# Side-chain swaps in an antibody Fv against glutathione S-transferase

Target, glutathione S-transferase from Actinomycetes: MTELLHLTEPGLWEAALAAGVYEGSTRGRTLAEEGFIHCSLPEQLEAVAALVYGDHPGPLVVLVIDTELVDVPIRYEAPAPGAPEYPHLYGPLPTSAVVEVRPWAAA

Starting Fv: VH: QVQLVQSGAEVKKPGASVKVSCKAFGYTFTHSEIHWVRQAPGQGLEWVGWIHNDTGYINYAQKFQGRVTMTRDTSISTAYMELSRLRSDDTAVYYCARAEGPEGLFDIWGQGTMVTVSS VL: DIQMTQSPSSVSASVGDRVTIACRASESVGLLLNWYQQRPGKAPQLLIYAASNLLSGVPSRFSGSGSGTDFTLTINSLQPEDFATYYCQQAKSSRSTFGGGTKLEIK

Backbone model:
Amino acid sequence: MTELLHLTEPGLWEAALAAGVYEGSTRGRTLAEEGFIHCSLPEQLEAVAALVYGDHPGPLVVLVIDTELVDVPIRYEAPAPGAPEYPHLYGPLPTSAVVEVRPWAAA
Amino acid sequence: QVQLVQSGAEVKKPGASVKVSCKAFGYTFTHSEIHWVRQAPGQGLEWVGWIHNDTGYINYAQKFQGRVTMTRDTSISTAYMELSRLRSDDTAVYYCARAEGPEGLFDIWGQGTMVTVSS
Amino acid sequence: DIQMTQSPSSVSASVGDRVTIACRASESVGLLLNWYQQRPGKAPQLLIYAASNLLSGVPSRFSGSGSGTDFTLTINSLQPEDFATYYCQQAKSSRSTFGGGTKLEIK
Repeated sequence: MTELLHLTEPGLWEAALAAGVYEGSTRGRTLAEEGFIHCSLPEQLEAVAALVYGDHPGPLVVLVIDTELVDVPIRYEAPAPGAPEYPHLYGPLPTSAVVEVRPWAAA
Repeated sequence: QVQLVQSGAEVKKPGASVKVSCKAFGYTFTHSEIHWVRQAPGQGLEWVGWIHNDTGYINYAQKFQGRVTMTRDTSISTAYMELSRLRSDDTAVYYCARAEGPEGLFDIWGQGTMVTVSS
Repeated sequence: DIQMTQSPSSVSASVGDRVTIACRASESVGLLLNWYQQRPGKAPQLLIYAASNLLSGVPSRFSGSGSGTDFTLTINSLQPEDFATYYCQQAKSSRSTFGGGTKLEIK
């Protein structure tokens, strides 16, 4: 199993469970706004948390995604030449592809 | 090579509209968004808004709500900005710029389009 | 919208000097602050993204620091090609905003 991680707010995940699909992306932005769901490799999670959620006052959860259960394209893309590449999901994430939901604990 | 090429300079009267084009080369247009930024002569940069090239999602600066329309034609990899009810203080160079991802950075800019509004 | 205030609005300096430019946000933008250089008659060019990351190809004499509301661009050992106008840009909000710019002139 190859794992991708996605950091999100608990309320967005709860809504996704009711709908059967997750359509968030980064903090305050949706799949429709970004064109993809921004994910991270396990070693990238702390950097993404600091970048996107470093000033976030509330709780967060980590969605653990099994890439074998993902039915949309996965592309590794960087925001600029020489910047780190991040995995991007180009479409809705089925909640069935999320095999674990962990609380995020800020360091 | 990756680049954005904009349409040529425009001279308009107050009350008219202008539509500026921004054609993308050398990358997959639908994987990114186009932001529009203007600069009045001798002044700083002013963000106008953005469109996502795949989804068509738009967001405009509050100042331009109701006067700006951003569109794109994915078949020719081209984004458009239309500004209506032009005033003399809309005289500026209008840039398009590419962005992708949560950093919201603009790594590639068009050459700029001068729009002059005079009576 | 988030207001970005740059200071100074202009600075005169000599080749070899160290120059510091400040950017202040009206509310926290976390690390989502980018810096651009604009030479006369040219489009802006990205220098630094996410507060402190140099874009590939940008000289190491440029550095960025800060988080939250207060950010700094520093140029160590100023070179002739560095005489330009510098802008900060916040990307925290979906409605991005630029600082007013700092014009760096040769003394």

The site includes helical stretches at target A32–E34 and A50–Y53, strand residues R75, E77 and H88, and loops carrying R27, F36, D55 and P79. Binder residues are marked HC (heavy chain) or LC (light chain), and numbering is sequential along each chain. All structures here are predictions, and each effect on binding is estimated from them, not measured.

## HC and LC mutants

### LC A to W at position 50

Problem: What does tryptophan do at this CDR-L2 position?

Solution: The mutant scores below the starting design, so alanine stays. LC A50 only grazes target L51, and the tryptophan version cannot be placed reliably. The ring may be too bulky, but no dependable contacts confirm this.

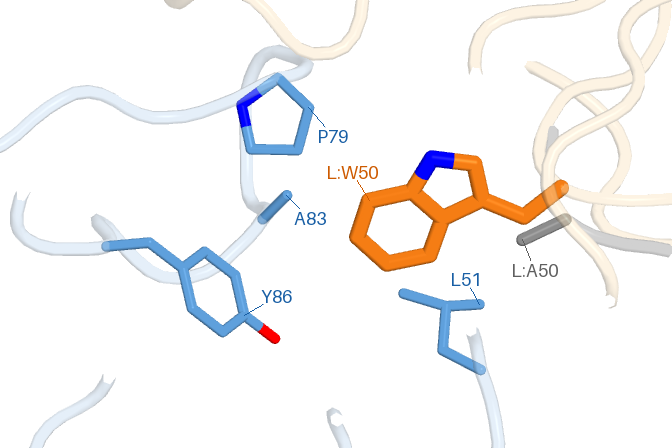
LC A (gray) to W (orange) at position 50, with target L51, P79, A83 and Y86 in blue. Here and below, any dashes link polar atoms that lie close in one sampled model; the text goes by what most predictions agree on, which may be fewer bonds.

### HC E to H at position 100

Problem: How does histidine compare with glutamate in CDR-H3?

Solution: Predicted affinity increases sharply, making this the best design so far. Glutamate lies against target F36 and E77, putting like charges together. Histidine keeps those neighbors, reaches target H88, and hydrogen-bonds to E77 and H88. Trading repulsion for hydrogen bonds probably explains the gain.

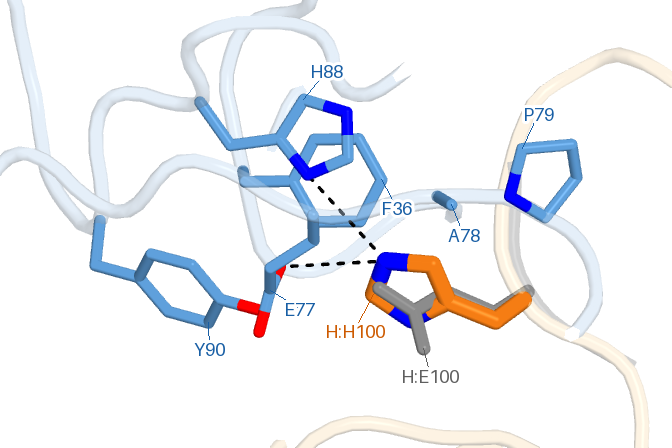
HC E to H at position 100, with target F36, E77 and H88.

### HC Y to R at position 57

Problem: What happens when arginine replaces this CDR-H2 tyrosine?

Solution: The mutant scores far below the best design so far and is dropped. Tyrosine rests against target E33 and hydrogen-bonds to it. Arginine might seem a natural partner for that acid, but the mutant's placement is too uncertain to show any pairing.

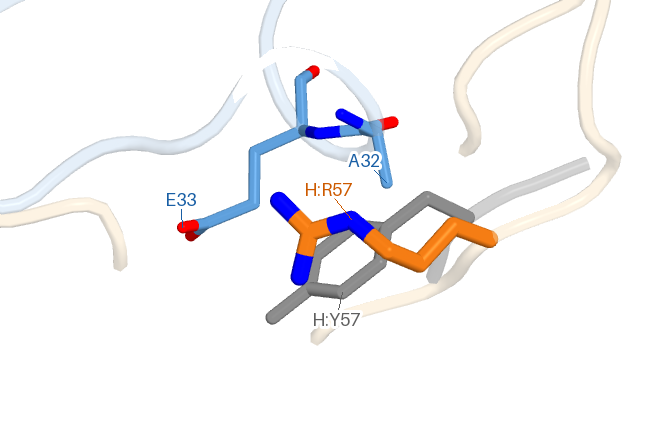
HC Y to R at position 57, overlaid on the earlier design's pose, with target A32 and E33.

### HC H to N at position 52

Problem: How does a small amide fare in place of this CDR-H2 ring?

Solution: The modelled interface improves, and the swap is kept. Histidine touches target E34 and G35 and hydrogen-bonds to the E34 backbone. Asparagine bonds to the backbone of both target E33 and E34. This polar fit apparently outweighs a lost hydrogen bond between HC H31 and target E77.

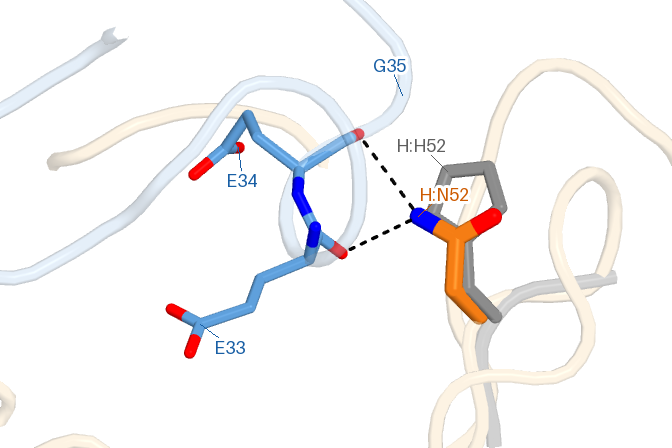
HC H to N at position 52, with target E33, E34 and G35.

### LC K to V at position 92

Problem: What follows from removing this positive charge in CDR-L3?

Solution: Predicted affinity decreases, so lysine remains. It sits near the similarly charged target R27, but also forms a salt bridge with target D55. Valine makes no consistent contact, suggesting that losing the bridge costs more than relieving the repulsion gains.

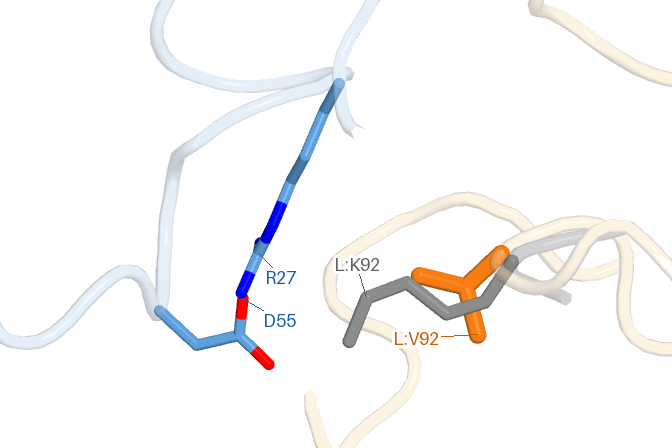
LC K to V at position 92, with target R27 and D55.

### HC H to R at position 31

Problem: What does arginine change in CDR-H1?

Solution: The mutant scores about level with the best design so far, and histidine stays. Both residues lie against target R75 and Y90. Arginine adds a salt bridge to target E77 but brings positive charge near R75, and the effects may cancel.

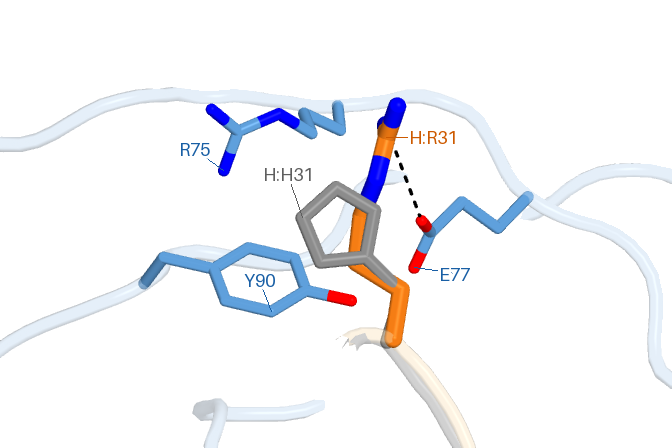
HC H to R at position 31, with target R75, E77 and Y90.

### HC D to T at position 54

Problem: How does threonine compare with aspartate in CDR-H2?

Solution: Predicted affinity is essentially unchanged, and the swap is not kept. Aspartate just brushes target G35, whereas threonine settles against G35 and Y90. The added contact brings no evident benefit.

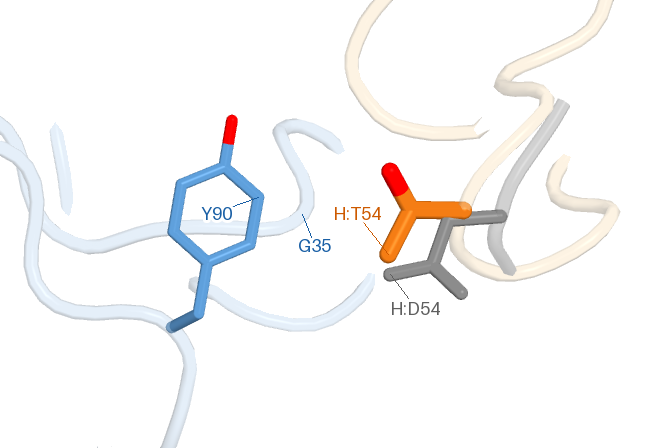
HC D to T at position 54, with target G35 and Y90.

### HC G to Y at position 101

Problem: What happens when this CDR-H3 glycine gains an aromatic side chain?

Solution: The modelled interface deteriorates severely, so glycine stays. Glycine only skims target E34 and F36. Tyrosine reaches target T26, R29 and E34 and hydrogen-bonds to the R27 backbone, while HC H31, T55 and H100 gain hydrogen bonds elsewhere.

However, HC H100 loses its contact with target F36 and E77, including the E77 hydrogen bond. The large ring probably shifts the loop and unseats its neighbor, at a cost the new contacts cannot repay.

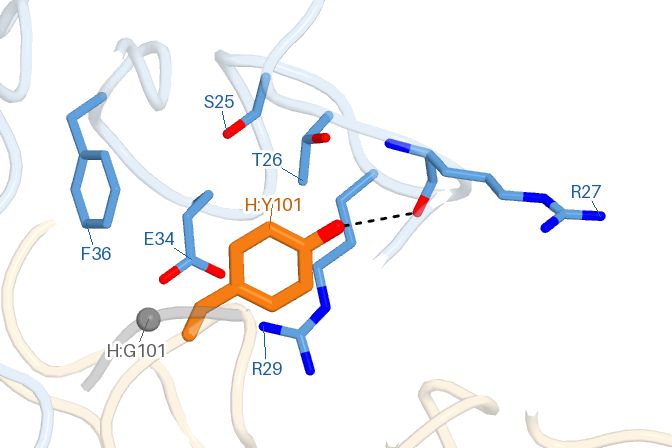
HC G to Y at position 101, with target T26, R27, R29, E34 and F36.

### LC G to V at position 30

Problem: What does valine do in place of this CDR-L1 glycine?

Solution: The mutant scores above the best design so far and replaces it. Glycine hardly meets target D55, while valine nestles against target L51, V52 and G54. LC L31 gains a backbone-to-backbone hydrogen bond with target L51, and LC L32 reaches target V52.

The salt bridge from LC K92 to target D55 disappears, as do the contacts of HC T55 against target A32 and LC Y49 against target A83. Covering the hydrophobic patch seems to more than compensate.

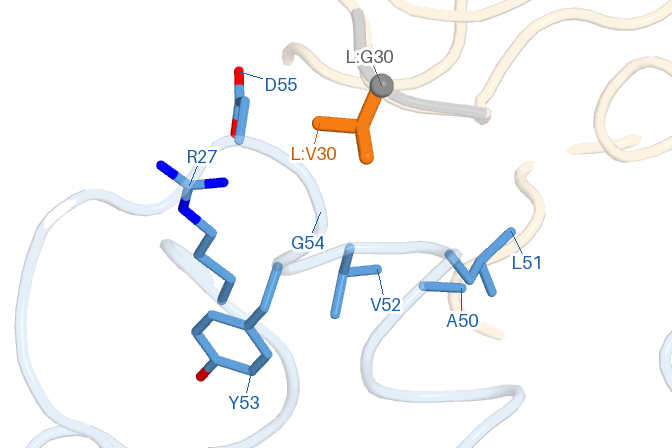
LC G to V at position 30, with target L51, V52, G54 and D55.

### HC Y to S at position 57

Problem: How does serine, which also carries a hydroxyl, compare with this CDR-H2 tyrosine?

Solution: Predicted affinity decreases, and tyrosine is retained. It now lies across target A32 and E33 and hydrogen-bonds to E33. Serine offers only a hydrogen bond to the A32 backbone. Although LC Y49 regains target A83, the ring's missing surface probably matters more.

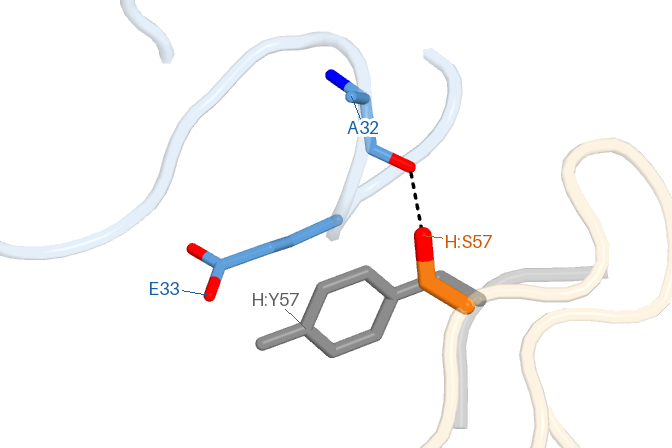
HC Y to S at position 57, with target A32 and E33.

### HC D to T at position 54, alongside LC V30

Problem: How does this CDR-H2 swap fare with LC V30 present?

Solution: Again the modelled interface is about as good as before, and aspartate stays. Threonine firms up faint contacts with target G35 and Y90, while HC T55 returns against target A32 and LC Y49 against target A83. The contacts do not explain why no gain follows.

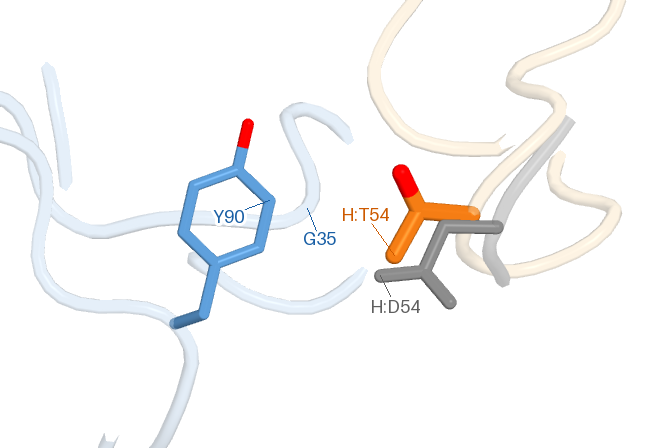
HC D to T at position 54, shown beside target G35 and Y90.

### LC S to R at position 56

Problem: What does a long, charged side chain do at this CDR-L2 position?

Solution: Predicted affinity holds roughly steady, so serine remains. Serine grazes target P81, and arginine lies along P81 and G82. LC Y49 regains target A83, but LC L31 loses its backbone hydrogen bond to target L51, possibly an even trade.

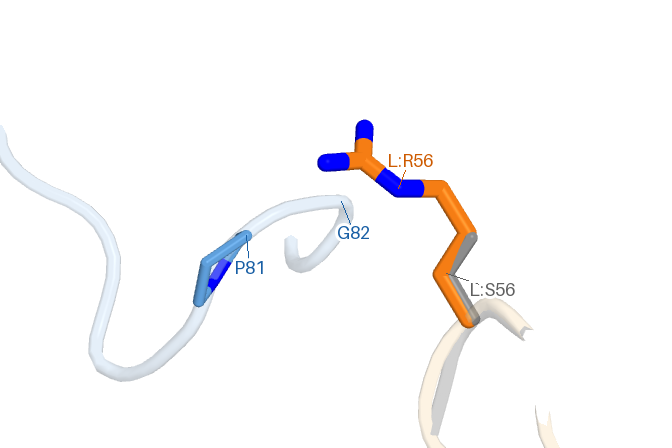
LC S to R at position 56, with target P81 and G82.

### LC S to W at position 56

Problem: What about a large aromatic ring at the same position?

Solution: The mutant scores much like the best design so far and is set aside. Even tryptophan only brushes target P81 and G82, and HC D107 loses contact with target A80. With serine, arginine and tryptophan performing alike, this looks like a tolerant edge of the interface.

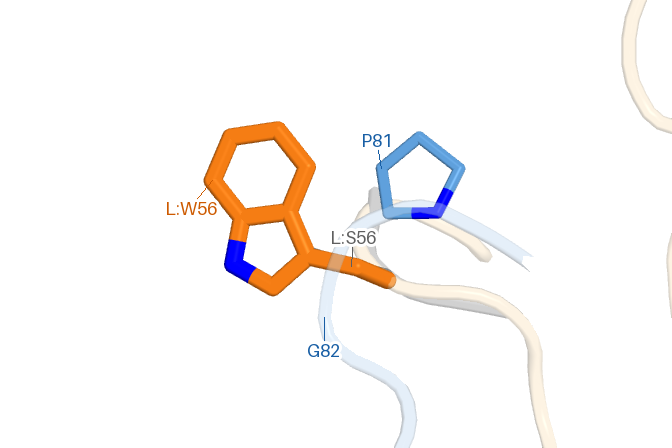
LC S to W at position 56, with target P81 and G82.

### HC H to V at position 100

Problem: How does a nonpolar side chain fare at this CDR-H3 position?

Solution: The modelled interface deteriorates, and histidine is kept. Valine gives up histidine's contacts with target F36, E77 and H88, hydrogen bonds included, and scarcely reaches target A78 and P79. The backbone bond from LC L31 to target L51 also goes. Histidine therefore appears to contribute more than the mere absence of negative charge.

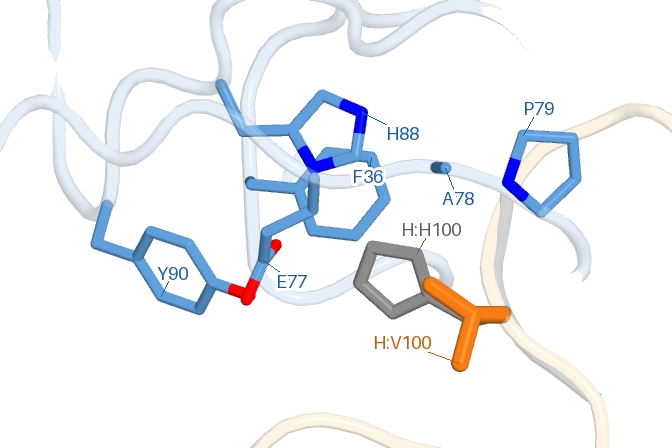
HC H to V at position 100, with target F36, E77, A78, P79 and H88.

### HC Y to F at position 57

Problem: What happens when this CDR-H2 tyrosine loses only its hydroxyl?

Solution: Predicted affinity barely moves, and tyrosine stays. Phenylalanine still rests against target E33, without the hydrogen bond or the A32 contact, while LC Y49 regains target A83. Set beside serine and arginine, this suggests that the aromatic ring matters more than the hydroxyl.

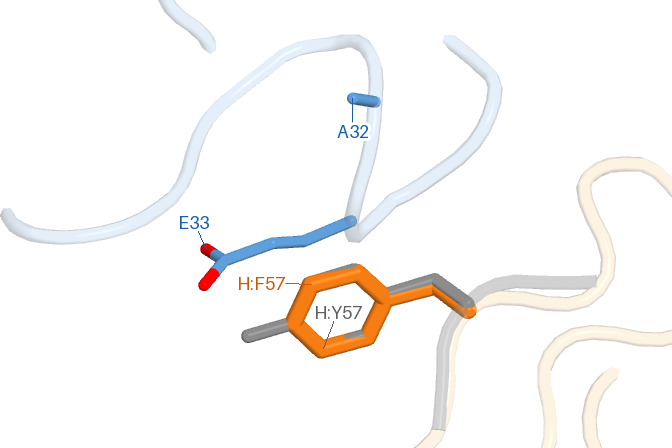
HC Y to F at position 57, with target A32 and E33.

## The best design overall

The best design carries HC E to H at position 100, HC H to N at position 52 and LC G to V at position 30. It scores far above the start, and its interface is predicted with confidence.

Final Fv: VH: QVQLVQSGAEVKKPGASVKVSCKAFGYTFTHSEIHWVRQAPGQGLEWVGWINNDTGYINYAQKFQGRVTMTRDTSISTAYMELSRLRSDDTAVYYCARAHGPEGLFDIWGQGTMVTVSS VL: DIQMTQSPSSVSASVGDRVTIACRASESVVLLLNWYQQRPGKAPQLLIYAASNLLSGVPSRFSGSGSGTDFTLTINSLQPEDFATYYCQQAKSSRSTFGGGTKLEIK

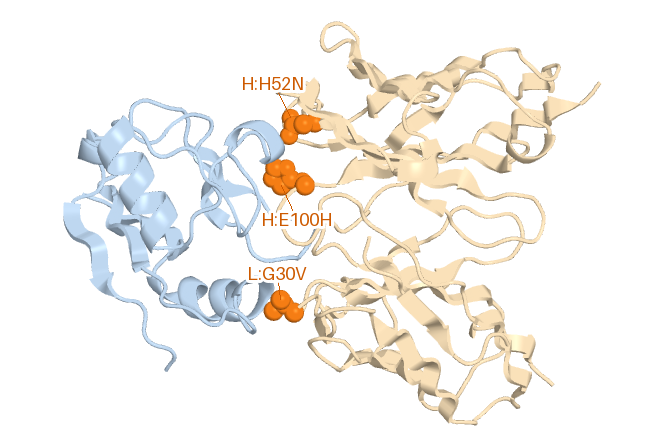
The final complex, with the target pale blue, the binder pale orange and the side chains that differ from the start as orange spheres.

## What this target wants from a binder

The predictions favor histidine at HC position 100, where a polar ring can lie against target F36 and hydrogen-bond to E77 and H88, with glycine beside it at HC position 101. Along target A32–E34, they favor a small amide at HC position 52 to engage the backbone and an aromatic ring at HC position 57. The hydrophobic patch at target L51 and V52 suits valine at LC position 30, next to LC L31 and L32.

The swaps tried at HC positions 31 and 54 and LC position 56 change little. Lysine is preferred to valine at LC position 92, although that comparison is made while its salt bridge is intact. The predictions argue against glutamate or valine at HC position 100, arginine or serine at HC position 57, and bulky rings at HC position 101 or LC position 50.